# Designing a minibinder against an Aquificota archease domain-containing protein

The target is the archease domain-containing protein of an Aquificota bacterium.

Target sequence: MVMNTEVEMTKEFQTFDTTADTGLEIYGASLEEVFRNALRGLFDLITDLDKIEAQEEVTVEAQGEDWVDLLVSWLNELVFLQDARDWLFKECVIEKLEPHYIKAHCSGERFKKGKHPIKTLVKAATLHQARIEKSPQGYKARVVLDV

Starting binder sequence: QRFTIRVDDKKFNLRERRRAFIDALLRVIELALKQKGKKAFIFESPYEVDNEDELRRDMRIIRRKLRKKGFSLQFYRRRKNGRYVNVVKFEKRQ

This is the structural model for those sequences.
């Protein structure tokens, strides 16, 4: 078997802030990458991702009716952990990913005043105009956040 | 401890559903405030409401009041059985 591999430098995510909406566009070669990069984009919006250290780990699970609902549900689990328990996540390792379920081991630390800037207060991820699009290069997702 | 409470959409018209949802939520919050220890509550309302902007505004007010009492509250919508449901999660902050 011969792999014809080309290294392509692709963007993981970017934030948007329009007159009506604030949110994330997320990119990945696979759906696993989209879910991992969605976590990273969320926490770069909330704080400075580069200042989060992977000191502790917690298992995060979510359920959904389809891929889009699952992505939004999973982001909502992460938002709640941040708001209720001061979690800031750096990265995750996905243990299981199916159209209706995700289980991931998310690593990060608790909020520390003076270390982690407060950028955007995110209340929730929404289904408003949420989508995941397939392309030859992989996947592109869009999620609007309630800020 | 997880609780699920639903408002039957066949019992209420759209305006009544928003009021019923808020009233039921406030009752669950009142019970949670009397309990010690960490509790997570999930409250679902599987229906459309007559004014989503007013519901969102009510949720922001409730969220702010609960924050002062040491609780986190999250409001969002998801899909369940092909329909939209309103979800409220709240928990005593650590």
């Amino acid at each position: 078997m011969v792999m014809n591999t080309e290294v392509e430098m692709t963007k993981e995510f970017q934030t948007f802030d329009t007159t009506a909406d604030t949110g994330l566009e997320i990119y990945g070669a696979s759906l696993e990458e989209v879910f991992r990069n969605a976590l990273r984009g969320l926490f770069d919006l909330i704080t400075d991702l580069d200042k989060i250290e992977a000191q502790e780990e917690v298992t995060v699970e979510a359920q959904g009716e389809d891929w889009v609902d699952l992505l939004v549900s999973w982001l909502n689990e992460l938002v709640f952990l941040q708001d209720a328990r001061d979690w800031l996540f750096k990265e995750c390792v996905i243990e299981k990913l199916e159209p209706h379920y995700i289980k991931a081991h998310c690593s990060g630390e608790r909020f520390k005043k003076g270390k982690h800037p407060i950028k955007t207060l995110v209340k929730a991820a929404t289904l408003h105009q949420a989508r995941i699009e397939k392309s030859p290069q992989g996947y592109k997702a869009r999620v609007v956040l309630d800020v | 401890q997880r609780f699920t409470i639903r408002v039957d959409d066949k019992k209420f018209n759209l305006r009544e559903r928003r009021r019923a949802f808020i009233d039921a939520l406030l009752r669950v919050i009142e019970l949670a405030l009397k309990q010690k220890g960490k509790k997570a509550f999930i409250f679902e309302s599987p229906y459309e409401v007559d004014n989503e902007d007013e519901l969102r505004r009510d949720m922001r007010i409730i969220r702010r009041k609960l924050r002062k009492k040491g609780f986190s509250l999250q409001f969002y919508r998801r899909r369940k059985n092909g329909r939209y449901v309103n979800v409220v999660k709240f928990e005593k902050r650590q």

All structures and all effects of sequence changes described here are computed predictions, not measurements.

## Trial 1: R63M and Y76L

The predicted outcome of R63M with Y76L is a large loss of binding compared with the starting design, our initial reference. In that design, binder R63 on helix 2 forms a salt bridge with target D83 and lies against target K123, while binder Y76 on strand 3 rests on target N76. Methionine cannot supply the charge, and leucine lacks the aromatic ring. The variant cannot be placed reliably on the target, so either change could be responsible. Neither is kept.

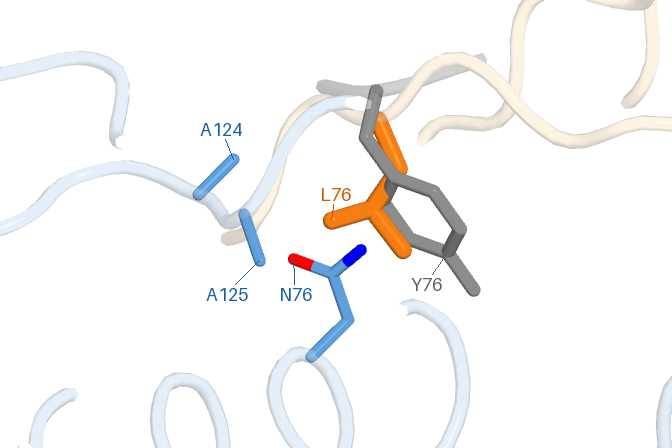
Y76L with the variant laid onto the reference pose, showing the old side chain in gray, the new one in orange, and target N76, A124 and A125 in blue. In every panel, a dashed line is a polar contact in that particular model; only those that persist from model to model count as bonds in the text.

## Trial 2: R67K and Y84H

Variant R67K with Y84H gives about the same predicted affinity as the reference. Binder R67 on helix 2 also pairs with target D83, whereas lysine finds no lasting partner. On strand 4, binder Y84 leans on target L127, which histidine only grazes. Binder R79 now packs against L127, perhaps offsetting that loss. The reference stays.

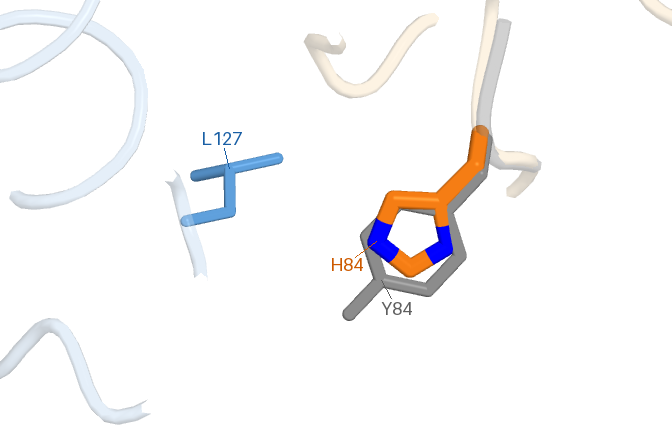
Y84H beside target L127.

## Trial 3: R63K and E91Y

With R63K and E91Y, the modelled interaction suffers greatly. In the reference, binder R63 pairs with target D83, and binder E91 on strand 4 lies against target F80 and forms a salt bridge with target R85. Lysine keeps the charge but lacks arginine's broad hydrogen-bonding group, and tyrosine trades a charge for bulk. No dependable pose emerges to show which matters, and both are discarded.

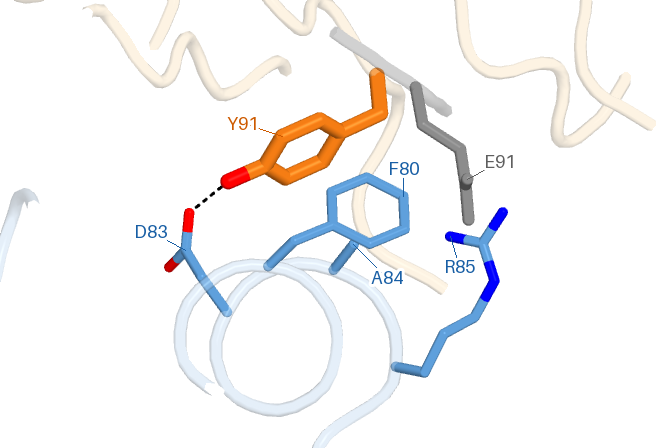
E91Y with target F80, D83, A84 and R85.

## Trial 4: R63L and Q94D

R63L with Q94D brings a large loss of predicted binding and is rejected. Leucine cannot form the salt bridge to target D83 and makes no stable contact. The binder's terminal Q94 shares a backbone hydrogen bond with target A84 and touches target R85, but aspartate holds neither contact. Three different replacements of binder R63 have now accompanied large losses. This suggests that arginine itself matters, although each came with a second mutation.

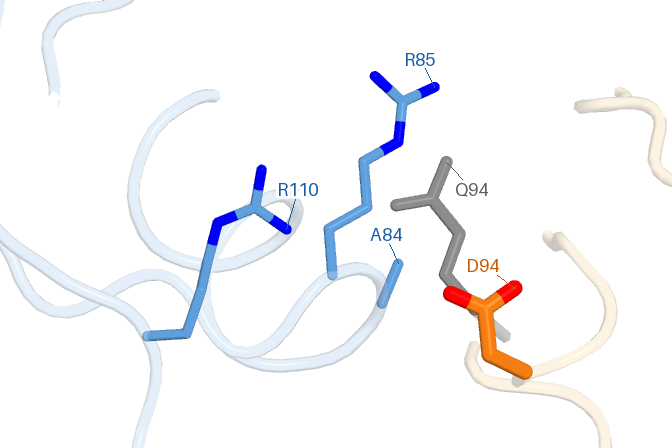
Q94D with target A84, R85 and R110.

## Trial 5: S72K and R79Y

Variant S72K with R79Y shows a steep drop in predicted affinity. Both positions lie on binder strand 3. The small S72 fits against target D83 and A84, hydrogen-bonding to the side chain and backbone of D83, while the backbone of binder R79 bonds to target D69. Lysine may be too long for the serine's place, but the variant's pose is too uncertain to confirm this. The reference is unchanged.

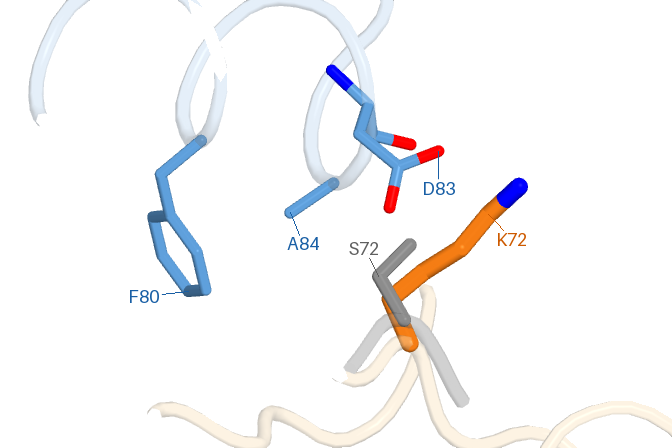
S72K with target F80, D83 and A84.

## Trial 6: R77Y and R78N

The computed interaction between the target and the R77Y, R78N variant suffers badly, so neither mutation is kept. On binder strand 3, Y77 packs against target L127, which the arginine hardly reached. Binder N78 touches target E65 but gives up the salt bridge to target D69.

Elsewhere, binder E52 and R56 gain contacts with target H128 and T126, respectively. However, binder Q74 loses its hydrogen bonds to target N76, and binder R79 loses its bond to D69. The new contacts apparently cannot replace this polar attachment to the target's helix.

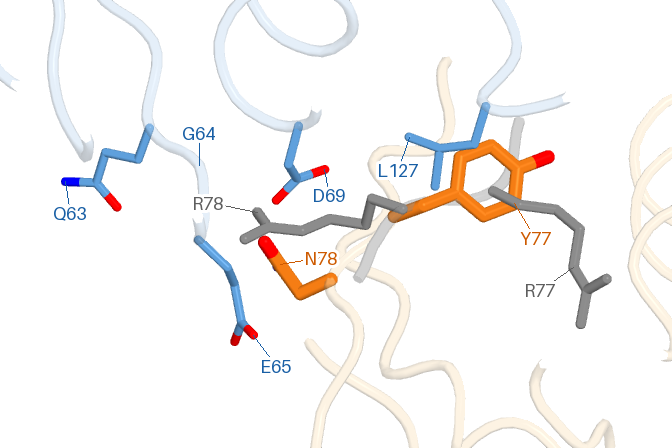
R77Y and R78N with target Q63, G64, E65, D69 and L127.

## Trial 7: S72F and F75L

The outcome of S72F with F75L is a predicted loss of binding. Binder F72 still lies against target D83 and A84, but has no hydroxyl for hydrogen bonding. Binder R93 also loses its bond to the D83 backbone, and binder Q94 its packing against target R85. Binder position 75, on the same strand as 72, only brushes target A124 with either side chain. Together with trial 5, this hints that position 72 needs a small polar residue. The reference stays.

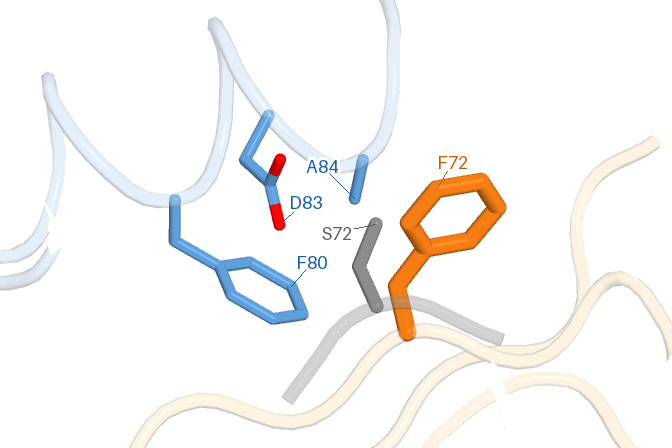
S72F with target F80, D83 and A84.

## Trial 8: R79D and K80H

For variant R79D with K80H, predicted affinity falls sharply. In the reference, the backbone of binder R79 bonds to target D69, and its strand neighbor K80 just reaches target E65. The variant has no trustworthy pose. A plausible cause is electrostatic, since the mutations remove positive charge and add a carboxylate near the acidic target residues E65, D66 and D69. Both are dropped.

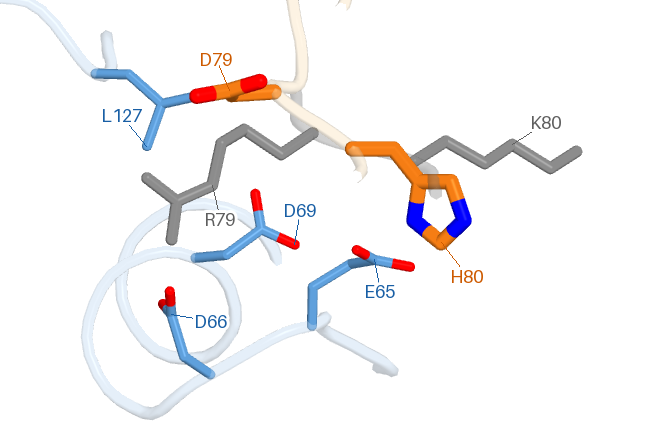
R79D and K80H with the variant laid onto the reference pose, beside target E65, D66, D69 and L127.

## Trial 9: K80S and F90Q

With K80S and F90Q, the predicted interaction suffers severely, and the pair is discarded. Binder K80 scarcely meets target E65, and binder F90 on strand 4 scarcely meets target F80, yet the variant cannot be placed with confidence. These slight contacts do not explain the result. Losing a hydrophobic side chain might disturb the binder's own fold, but that is conjecture.

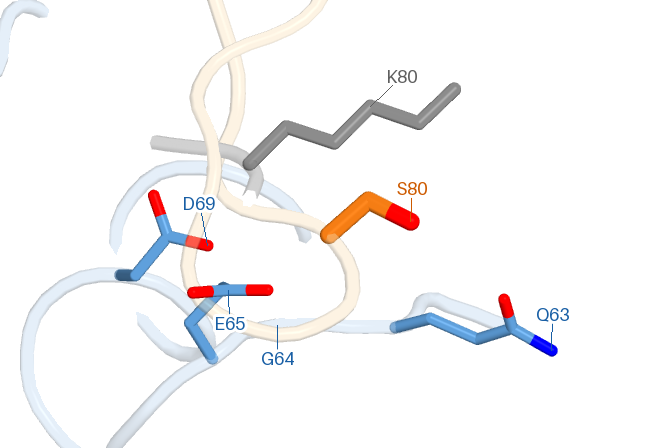
K80S with the variant laid onto the reference pose, beside target Q63, G64, E65 and D69.

## Trial 10: R78K and E91R

R78K with E91R results in a large loss of computed binding. Binder K78 remains positive but no longer forms the salt bridge to target D69. Binder R91 still rests on target F80, but puts a positive charge beside target R85, where glutamate offered attraction. Along the binder backbone, K92 gains a hydrogen bond to R85 and G82 loses one to target E65. The missing salt bridges and the repulsion may both contribute. The reference stays.

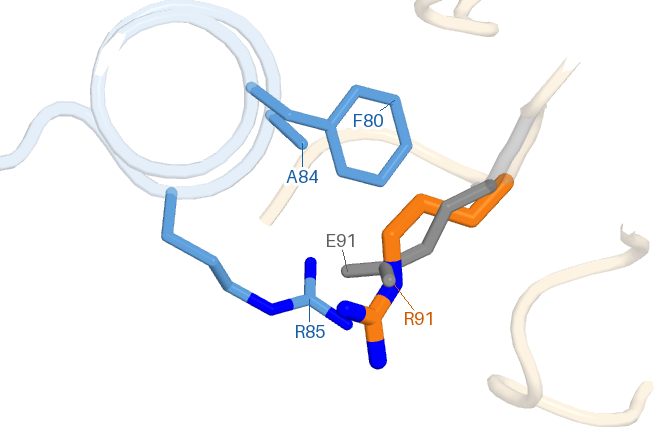
E91R with target F80, A84 and R85.

## Trial 11: R56K and E91A

Variant R56K with E91A gives a gain in predicted affinity. Two salt bridges disappear, one from binder R56 on helix 2 to target D146 and one from binder E91 to target R85, and the new side chains hardly touch the target. Binder S72 also loses its bond to the backbone of target D83.

In exchange, binder A40 packs against target F80, the backbone of binder K38 bonds to R85, and binder R79 meets target E65. A small residue at 91 may let its neighbors settle closer, which would fit the losses seen with tyrosine and arginine, although R56K could also contribute. This variant becomes the reference.

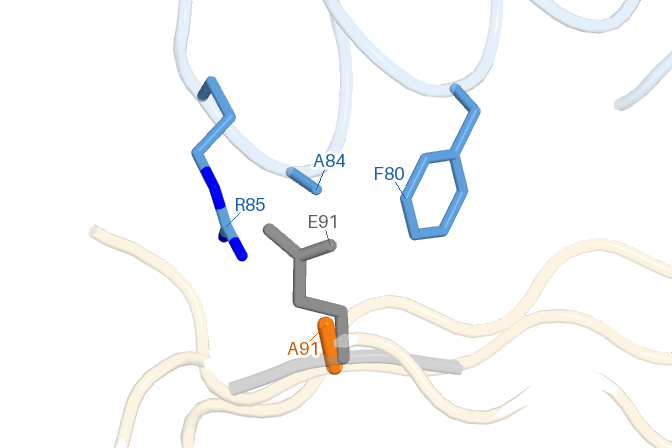
E91A with target F80, A84 and R85.

## Trial 12: A91T and K92Y

The modelled interaction between the target and the A91T, K92Y variant is essentially unaffected. Binder T91, still fairly small, packs against target F80 and hydrogen-bonds to target R85. Binder position 92 bonds to R85 through its backbone, which tyrosine does just as lysine did. Binder R79 gains a salt bridge to target D66. The added contacts bring no clear advantage, and neither mutation is carried forward.

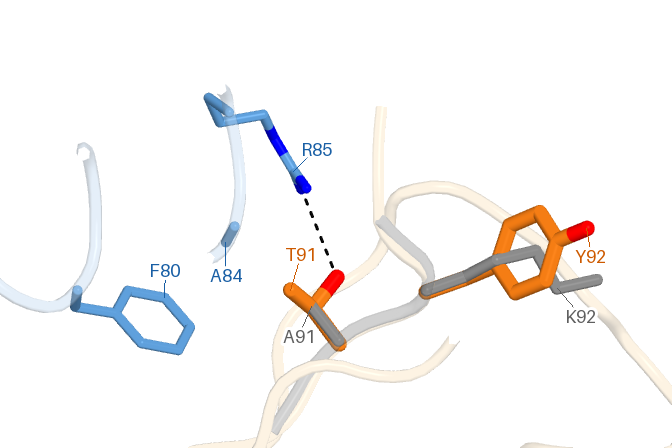
A91T and K92Y with target F80, A84 and R85.

## Trial 13: Q74H and Y84N

The predicted outcome of Q74H with Y84N is a loss of binding. On binder strand 3, H74 keeps glutamine's hydrogen bonds to target N76 and its packing against N76 and target F80. It adds a bond to the backbone of target K123 and contacts with target V79 and A124. Meanwhile, binder N84 nearly loses touch with target L127. A small polar amide may suit that leucine poorly, or the histidine ring may fit less well than its contacts suggest. The trial cannot separate the two, and both are rejected.

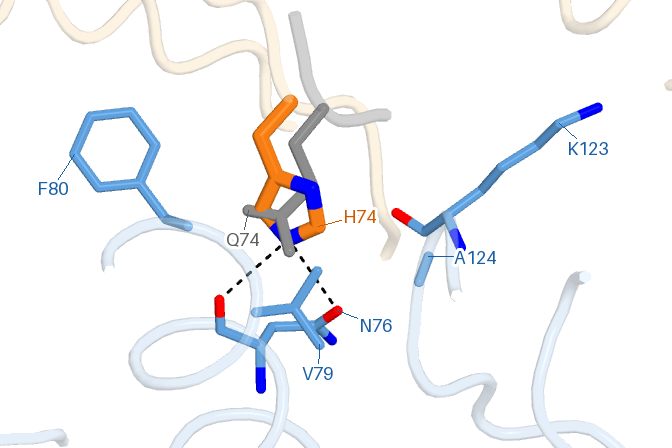
Q74H with target N76, V79, F80, K123 and A124.

## Trial 14: R79K and F90W

Variant R79K with F90W roughly matches the reference in predicted affinity. Binder K79 retains the backbone bond to target D69 and the contact with target E65. It leaves target L127, but packs against D69 and forms a salt bridge with target D66, so either positive residue seems to suit this acidic patch. Binder W90, aromatic like its predecessor, also only skims target F80. The reference stays.

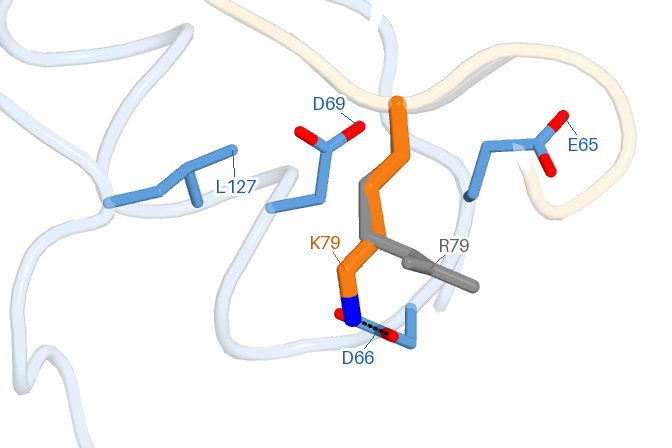
R79K with target E65, D66, D69 and L127.

## Trial 15: Y76S and K80R

With Y76S and K80R, the predicted interaction benefits. Binder Y76 rested on target N76, whereas serine only brushes target N76, A124 and A125. Binder R80 stays at the fringe of target E65, as lysine did. The contacts offer no clear explanation. Less bulk might let strand 3 sit more comfortably while position 80 keeps its charge, but neither mutation is tested alone. Both enter the new reference.

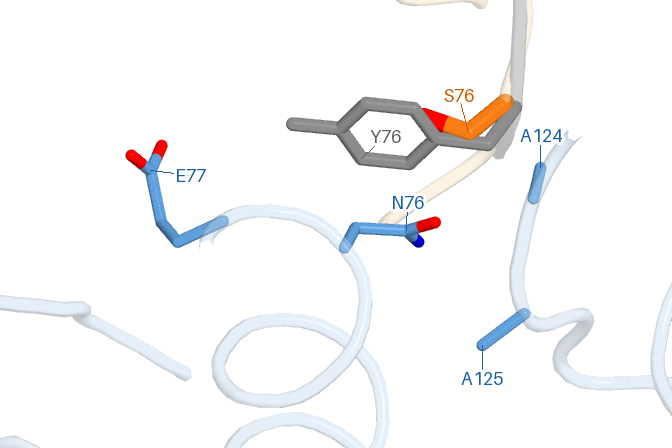
Y76S with target N76, E77, A124 and A125.

## Trial 16: R79K and Y84I

The outcome of R79K with Y84I is no real change in predicted binding. Binder K79 again exchanges contact with target L127 for a salt bridge to target D66, while holding on to target E65 and D69. Binder I84 makes only slight contact with L127. As in trial 2, the tyrosine's packing appears dispensable. The reference is retained.

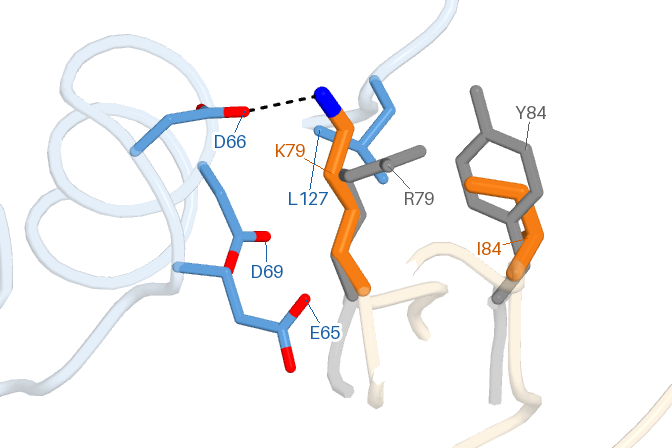
R79K and Y84I with target E65, D66, D69 and L127.

## The final design

The best design is the variant from trial 15, carrying R56K, Y76S, K80R and E91A. Its predicted binding is far better than that of the starting design, and its interface is modelled with confidence.

Final binder sequence: QRFTIRVDDKKFNLRERRRAFIDALLRVIELALKQKGKKAFIFESPYEVDNEDELKRDMRIIRRKLRKKGFSLQFSRRRRNGRYVNVVKFAKRQ

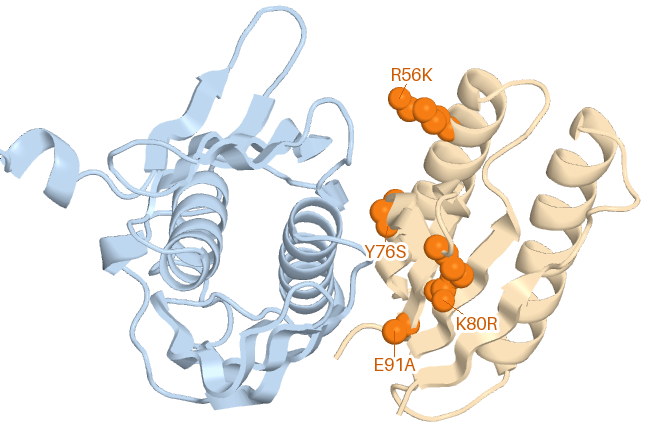
The whole final complex, with the target in pale blue, the binder in pale orange and the side chains that differ from the start as orange spheres.

## What this target wants from a binder

The predictions favor a polar network around target D83, with arginine at binder position 63 and a small hydrogen-bonding serine at 72. Binder R67 joins this network but seems more replaceable. Nearby, binder R93 pairs with target D86, and the backbones of binder K38, K92 and Q94 hold target A84 and R85.

Along the target's helix, the favored design places binder Q74 against target N76 and F80, binder A40 and K89 against F80, and the positive binder R2 and K89 beside target E77. Near the acidic target residues E65, D66 and D69, the predictions favor arginine at binder position 78 and either arginine or lysine at 79 and 80, supported by backbone hydrogen bonds from binder positions 79, 81 and 82. Small side chains do well at binder positions 76 (serine) and 91 (alanine or threonine), while 84 accepts tyrosine, histidine or isoleucine beside target L127.

The predictions disfavor variants that replace binder R63 or R78, enlarge S72, strip positive charge from 79 and 80, put glutamine at 90, put a bulky or positive residue at 91, or combine Q74H with Y84N. Because every trial changes two residues, these preferences for single positions remain inferences. Extra contacts alone are a poor guide here, since both predicted gains come from pairs that shrink a side chain and give up some of its direct contacts.